# Reading a minibinder's interface with Lautropia NifQ

The target is a putative NifQ from Lautropia, possibly a single domain of it: MDSRDVAPSLPQSNPDADAVPDLLRRAVSGVLRNAQNGELPLFAWTLGMPQPELLALLARLFPEVDPVESMPDAQYQKLLRMCPPDFAAMLTLLLANRNPEQPERLTRWLAHAIAAACYGERELWEDLDLGGRDDLGQLLQQYFPTLHARLRHGHNWKQVLLTEFHAT

The starting design is a 73-residue minibinder: MSRRERRRRRLIDEIIEFLEELNGDDGEEYREELEELFDIVDKLNENDDGDGKVFIFFLYYIILYFAEKKREQ

This is the structural model for those sequences.
């Protein structure tokens, strides 16, 4: 039963039960903090995702915190509609470059955090509340390796990501 | 004014704009309460590494606060 190959929940050993990597947790937490402290626009409180998914993210990443009561759906939808018009395209580009060996849900949560952080005014690693460009590079290499390979010669990843999204 | 104070003011302005759209009223009525709320959050964060619990509590409190205000109307 403890074998990765025979997990009864999924035939492909989709181990979403793995511990959340510290750096991914930090980046997602950093975006939520930066939205709360005004470094990012208000929509970033939602990470641009439906409320049930945000609540699942909070429960998974911060299991030590009491469950968060949901916002009335109409209020949440108004926050979500504050997403910039190109957010969905940026998210789509990130996910098209996802590492298929990484858990899909965690990768999607990270993609939402990166996309939201692109609307801050500082460097991307700062708006993700990371320790430096190396941390961001590690995340991109692990979760979005084909994108990382295309961007490793870039100097400002936020600007390159924004330019790449509009070029496609 | 410090960078932290500028960010907080900008965030409060954005929340007020959101409340005006949500309630159809003058969101400036909420400014003093919002400033008091953020003072509480700032005090809680002074002794925290800021990685989870106080941040999540603030998000939860905002959801409850706005839901309660709507129901009282």

Nothing here rests on a binding measurement; every structure and outcome is a prediction.

The site spans several target helices and the loops between them. It mixes hydrophobic side chains, such as the target's L42, W45, F62, V68 and M71, with polar ones, such as its Q36, E39, E69 and K78. The binder meets it mainly with helices 1 and 3 and the loop before helix 3. Below, target residues are always labelled as such, and all others belong to the binder. Each mutant is built on the current lead, the best design so far, and compared with it.

## 1. I15L + F38L + I63V

Once I15L + F38L + I63V is in the sequence, predicted affinity is about unchanged. In the starting design, I15 on helix 1 rests against target W45, F38 on helix 2 grazes target Q36, and I63 on helix 3 meets target M71. All three stay hydrophobic, which may explain the tolerance, but the mutant has no reliable pose from which to read new contacts. The starting design remains the current lead.

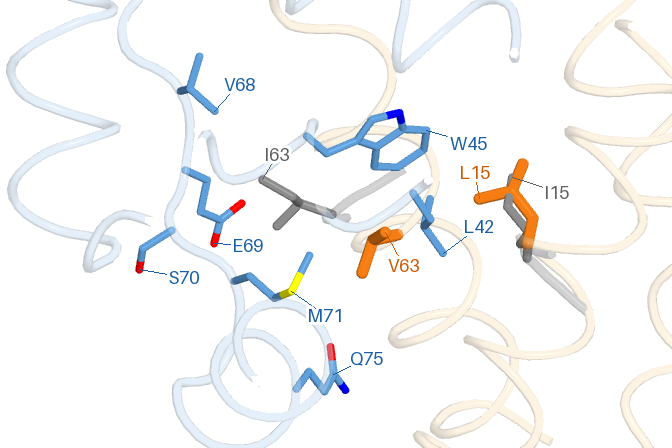
I63V and I15L, overlaid on the earlier pose near target W45 and M71, with old side chains gray, new ones orange and target residues blue. Each close-up shows one of several predicted models, with close polar atoms joined by dashes; the text follows the consensus of the predictions, so the two can differ.

## 2. R3L + F18Q + F55E + L59E

Computed against the current lead, R3L + F18Q + F55E + L59E is negative for binding. R3 forms a salt bridge with target E39, which leucine cannot do. F18 lies against target L42, K78 and L79, F55 against target R33 and Q36, and L59 against target W45. Making all three polar plausibly sacrifices hydrophobic packing, though the mutant's placement is uncertain.

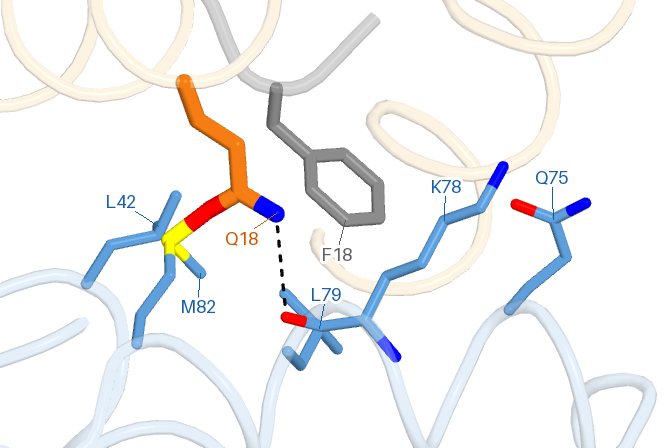
F18Q, shown with target L42, K78 and L79.

## 3. F18S + D51N + Y60L + F66I

The binder is altered by F18S + D51N + Y60L + F66I, and its predicted grip loosens. Serine is far too small to fill the space of F18, and leucine removes the ring that Y60 sets against target V68. Loop residue D51 hydrogen-bonds to target S29 through its backbone, while F66 has no lasting contact. Lost aromatic surface is a reasonable guess, with no dependable pose to check it.

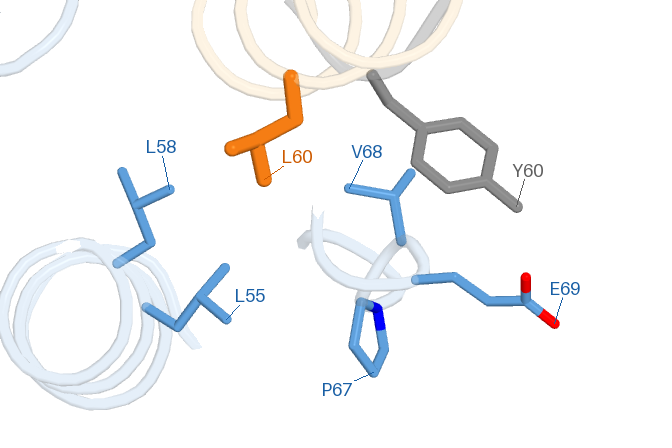
Y60L, shown with target L58, V68 and E69.

## 4. E14M + D51S + G52A + K53S

It seems that E14M + D51S + G52A + K53S is unfavorable to predicted binding. E14 lies against target L42 and hydrogen-bonds to its backbone, a bond methionine is poorly equipped to replace. The other changes rework the stretch leading into helix 3, where G52 brushes target R33 and K53 meets target V65. The pose is unresolved, and either region could be responsible.

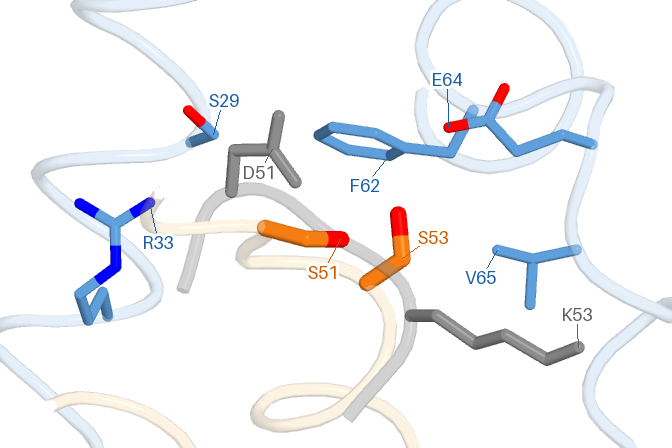
K53S and D51S, shown with target S29, R33 and V65.

## 5. E14V + E21D + K53R + F55E

With E14V + E21D + K53R + F55E in the sequence, expected affinity is lower. Valine cannot make the E14 hydrogen bond, and glutamate again removes the F55 ring from target R33 and Q36. The other changes preserve charge, and E21 binds target K78 through its backbone, so they look milder. No trustworthy pose confirms that reading.

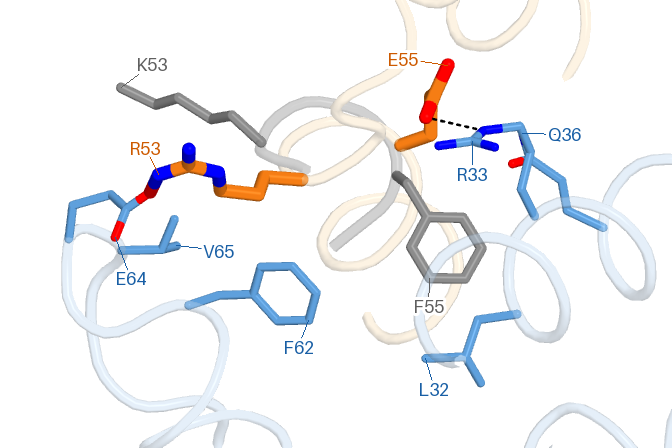
K53R and F55E, shown with target R33, Q36 and V65.

## 6. R7G + F18K + I63R

Against the current lead, R7G + F18K + I63R computes as negative for binding. Glycine removes the salt bridge from R7 to target E39 and tends to destabilize helices. The other changes put positive charges where F18 and I63 meet target L42, L79 and M71. These oily surfaces probably offer a charge little compensation for leaving water, although the mutant's position is unclear.

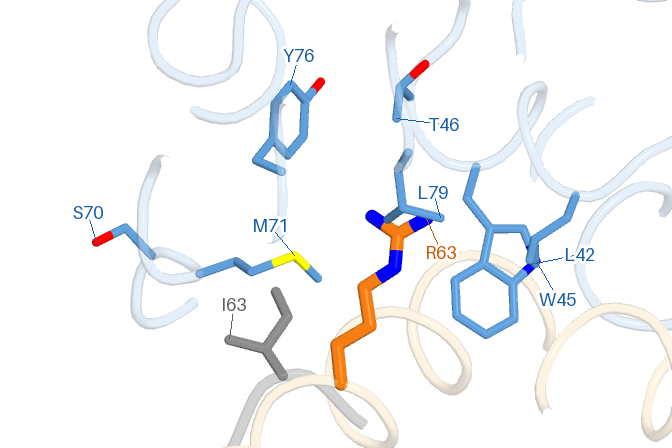
I63R, overlaid on the earlier pose near target W45, M71 and L79.

## 7. R7S + L11M + F18V + L22Y

R7S + L11M + F18V + L22Y loosens the binder's modelled grip and leaves no convincing pose. All four changes lie along helix 1. Serine gives up the R7 salt bridge, and valine covers less surface than F18. L11, against target Q36 and N37, becomes more flexible, while L22, against target Q75 and K78, becomes bulkier. Their separate costs are unknown.

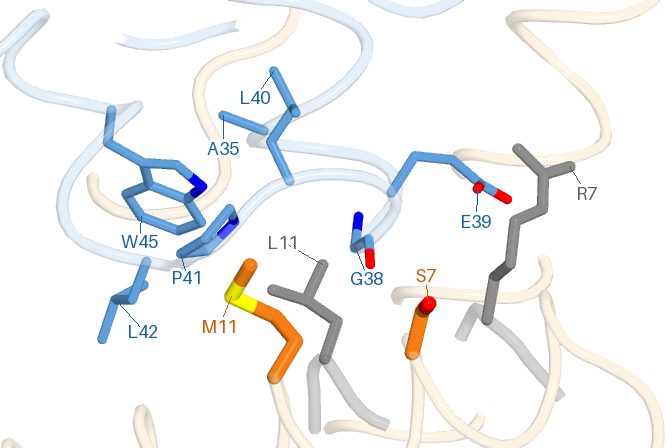
L11M and R7S, shown with target G38, E39 and L42.

## 8. K53A + Y61R + I63L + E68K

Placed in the current lead, K53A + Y61R + I63L + E68K appears favorable to predicted binding. E68 had no steady partner, whereas K68 forms a salt bridge with target E69. A53 meets target F62 where lysine met target V65. R61 newly grazes target V68, and L63 only lightly touches target M71 and L79.

Elsewhere, the backbones of F58 and L59 gain hydrogen bonds to target Q36, and Y60 reaches target W45, although I15 loses that tryptophan and G50 loses its bond to target R33. The charge reversal is an appealing explanation, but it is not tested alone. All four changes are carried forward in the new lead.

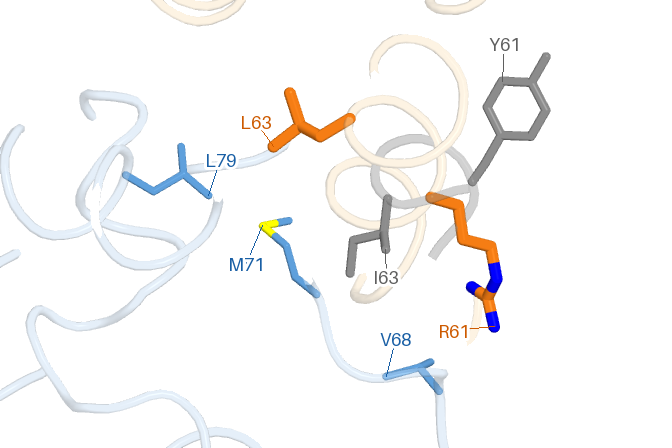
I63L and Y61R near target V68, M71 and L79, with the old binder overlaid on the new pose.

## 9. R7V + E14A + I15K + L59Y

Once R7V + E14A + I15K + L59Y is introduced, predicted affinity is far lower. The R7 salt bridge and E14 hydrogen bond both become impossible, and a charge replaces I15, which now lies against target L42. Tyrosine may also crowd the space L59 occupies among target Q36, L42 and W45, but no pose is firm enough to show this.

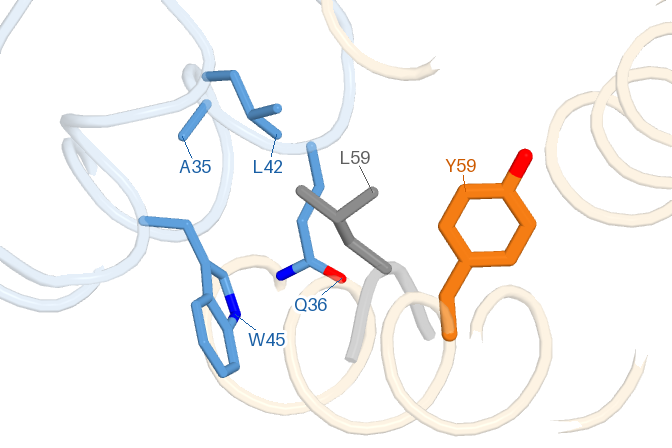
L59Y, overlaid on the earlier pose near target Q36, L42 and W45.

## 10. L11M + F18V + A53N + F57I

The computed outcome of L11M + F18V + A53N + F57I is strongly negative for binding. In the current lead, L11 meets target Q36, G38 and L42, and F18 meets target K78, L79 and M82. A53 touches target F62, while F57 covers target L58, V65 and V68. Shrinking both rings and adding a polar group beside target F62 probably disturbs packing on both helices. The mutant cannot be placed reliably.

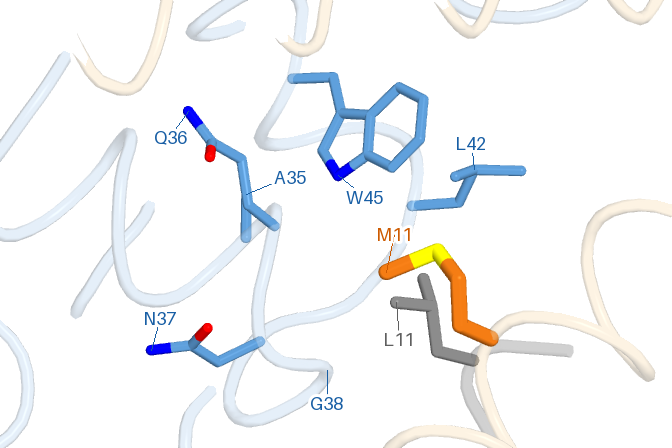
L11M, shown with target Q36, G38 and L42.

## 11. R3Q + R10K + L59H + Y60F

The binder is altered by R3Q + R10K + L59H + Y60F, and its predicted grip tightens. Surprisingly, every changed position loses contacts. Q3 gives up salt bridges to target E39 and E121, and K10 gives up one to target E121. H59 no longer holds target Q36, L42 or W45. F60 loses tyrosine's hydrogen bonds to the backbone of target E69 and M71, and just skims target W45.

The pose shifts, letting R4 pair with target E39 and R6 with target E121. Q3 also escapes repulsion from target R122, though R7 now approaches that charge. These contacts do not clearly explain the gain. This mutant becomes the current lead.

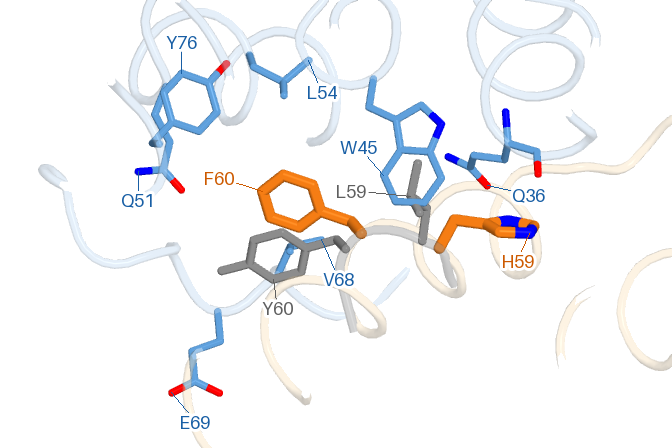
Y60F and L59H, shown with target Q36, W45 and E69.

## 12. F55Y + F57W + A67E

It seems that F55Y + F57W + A67E is highly unfavorable to predicted binding. Yet all three positions, previously making little or no contact, gain partners. Y55 lies against target R33 and Q36, W57 against target V65 and V68, and E67 against target Q75. Nothing here accounts for the drop, a reminder that more contact need not mean a better design.

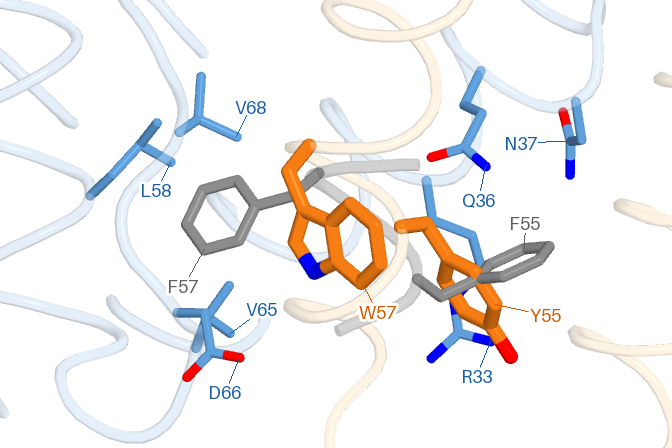
F55Y and F57W, shown with target R33, Q36, V65 and V68.

## 13. R8L + E14D + H59F + L64T

With R8L + E14D + H59F + L64T in place, expected affinity is much lower. R8 hydrogen-bonds to the backbone of target N37, which leucine cannot do, and aspartate may be too short to keep the E14 bond to target L42. H59 and L64 have no steady contacts to lose, and without a settled pose the effects of their replacements are unclear.

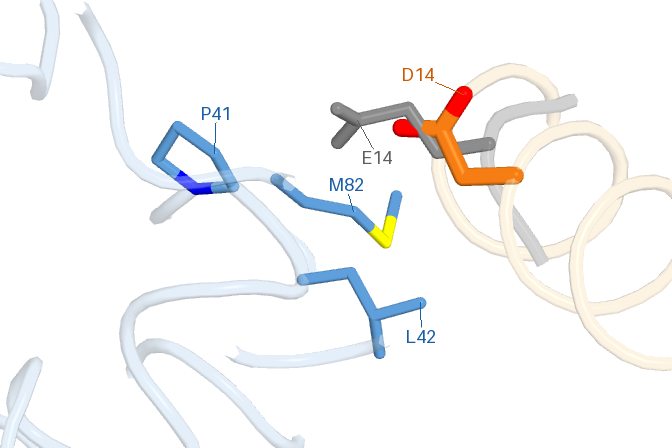
E14D, shown with target P41, L42 and M82.

## 14. R8N + I56N + F57M + F60Y

Computed against the current lead, R8N + I56N + F57M + F60Y is sharply negative for binding. Asparagine shortens the reach of R8 and makes I56, which rests on target Q36, polar. F57 and F60 only brush target Q36 and W45, respectively. Tyrosine at 60 served in earlier leads, so the asparagines are plausible suspects, but the pose is uncertain and no change is isolated.

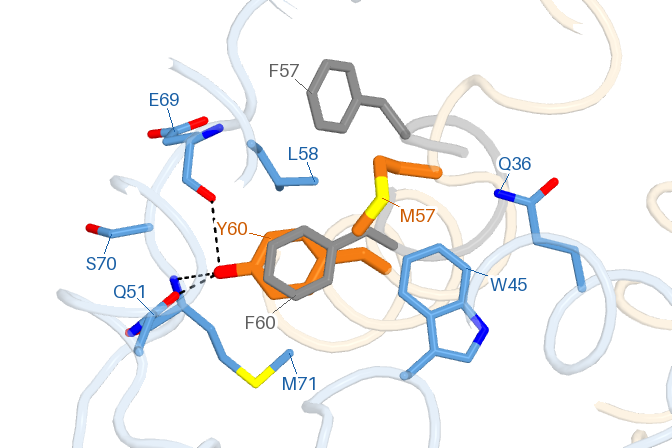
F60Y and F57M, shown with target Q36, W45 and L58.

## 15. F38T + N45S + F55H + R71F

F38T + N45S + F55H + R71F greatly loosens the modelled grip and yields no credible pose. On helix 2, F38 grazes target Q36 and N45 hydrogen-bonds to target N37, while F55 and R71 have no stable partners. So little contact hardly explains so large a loss; the binder's own fold may be affected.

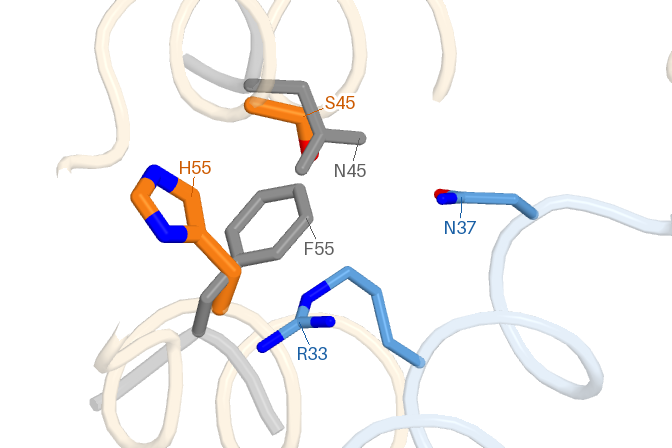
F55H and N45S, shown with target R33 and N37.

## 16. L11M + E14R + I56T + F60R

In the current lead, L11M + E14R + I56T + F60R looks very unfavorable to predicted binding. L11 and E14 both lie against target L42, and arginine cannot accept a hydrogen bond as glutamate does. Threonine makes position 56 smaller and more polar, while R60 puts a charge where a ring skimmed target W45. Lost hydrophobic surface may contribute, though the pose is again undetermined.

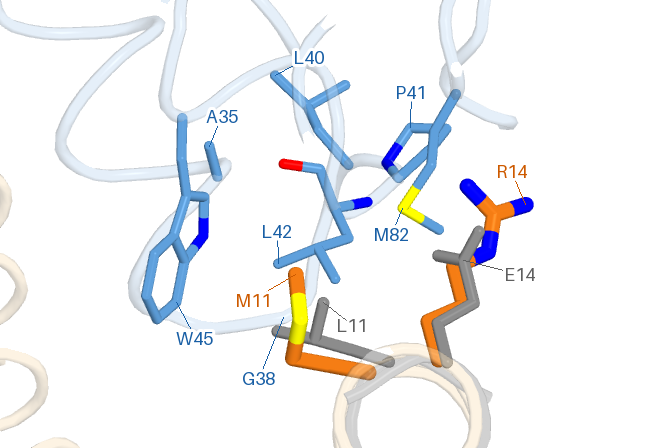
L11M and E14R, overlaid on the earlier pose near target G38, P41 and L42.

## 17. F57M + H59K + L64I

Once F57M + H59K + L64I is in the sequence, predicted affinity is far higher. The pose shifts, and three nearly idle helix 3 positions engage. Flexible M57 settles among target L58, F62, V65 and V68. K59 lies against target W45 and Q36, hydrogen-bonding to the backbone of target Q36 and to target N37. I64 meets target V68, E69 and M71. R7 returns to packing against target G38 and E39, while the R4 and R6 salt bridges disappear.

Lysine plausibly suits this spot because its hydrocarbon stem can cover the tryptophan while its tip finds polar partners. F57M also appeared in mutant 14, with the opposite outcome, so credit belongs to the combination. All three changes enter the current lead.

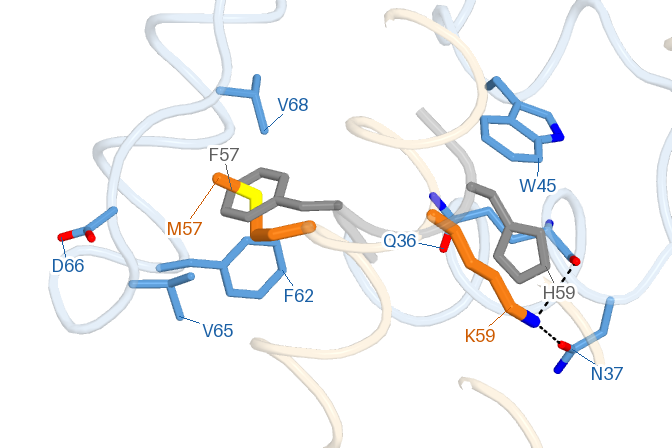
F57M and H59K, shown with target Q36, N37, W45, F62 and V68.

## 18. E14H + F18W + F38T + K68R

The computed result of E14H + F18W + F38T + K68R is strongly negative for binding. H14 retains only slight contact with target L42, I15 loses that residue, and T38 abandons the contact F38 made with target W45. Meanwhile W18 extends to target M71 and Q75, and R68 keeps the salt bridge to target E69 while adding a hydrogen bond to the backbone of target S70. The losses around target L42 and W45 may outweigh these additions.

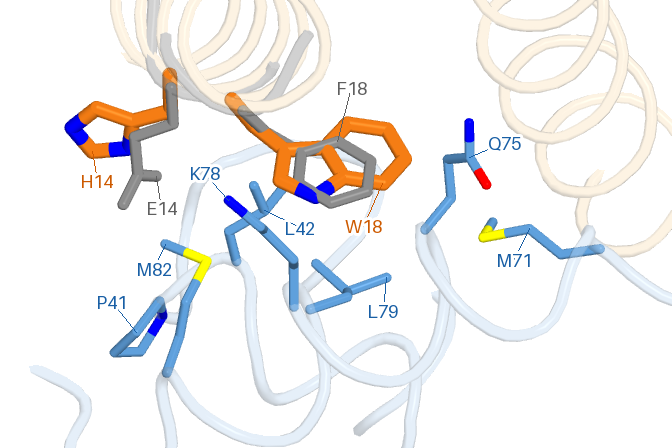
F18W and E14H, shown with target L42, M71, Q75 and L79.

## What the predictions favor

The best design is mutant 17, which also carries the changes from mutants 8 and 11 and is predicted to bind far better than the start: MSQRERRRRKLIDEIIEFLEELNGDDGEEYREELEELFDIVDKLNENDDGDGAVFIMFKFRILIYFAKKKREQ

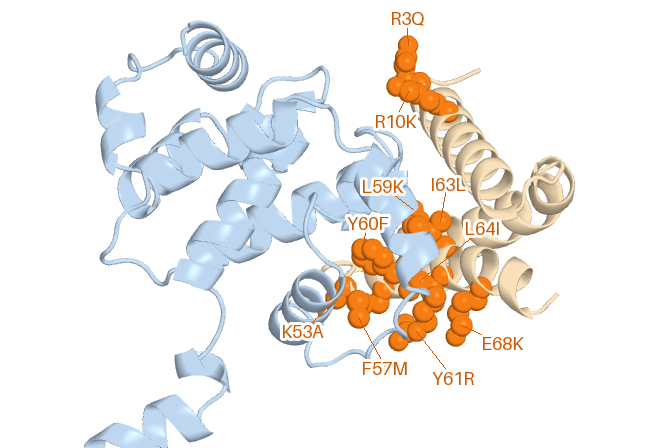
The final complex, with the target pale blue, the binder pale orange and side chains that differ from the start as orange spheres.

Its confidently modelled interface favors a hydrophobic face on helix 3. A53, I56 and M57 gather around target F62, F60 covers target L32, W45, L54 and L58, and L63 and I64 meet target M71. Helix 1 supplies I15 and F18 against target L42, while L11 and helix 2's F38 join the packing on target W45.

Around this core, the predictions favor long charged side chains with matching partners: R7 at target E39, K68 at target E69, and K59 at target Q36 and N37.

They argue against replacing F18 or E14, removing the charge at 7, making 56 polar, or putting tyrosine or phenylalanine at 59. Every mutant doing so has weaker predicted binding, though each also carries other changes. Keep charges off the hydrophobic patches, and do not add bulk merely to gain contacts.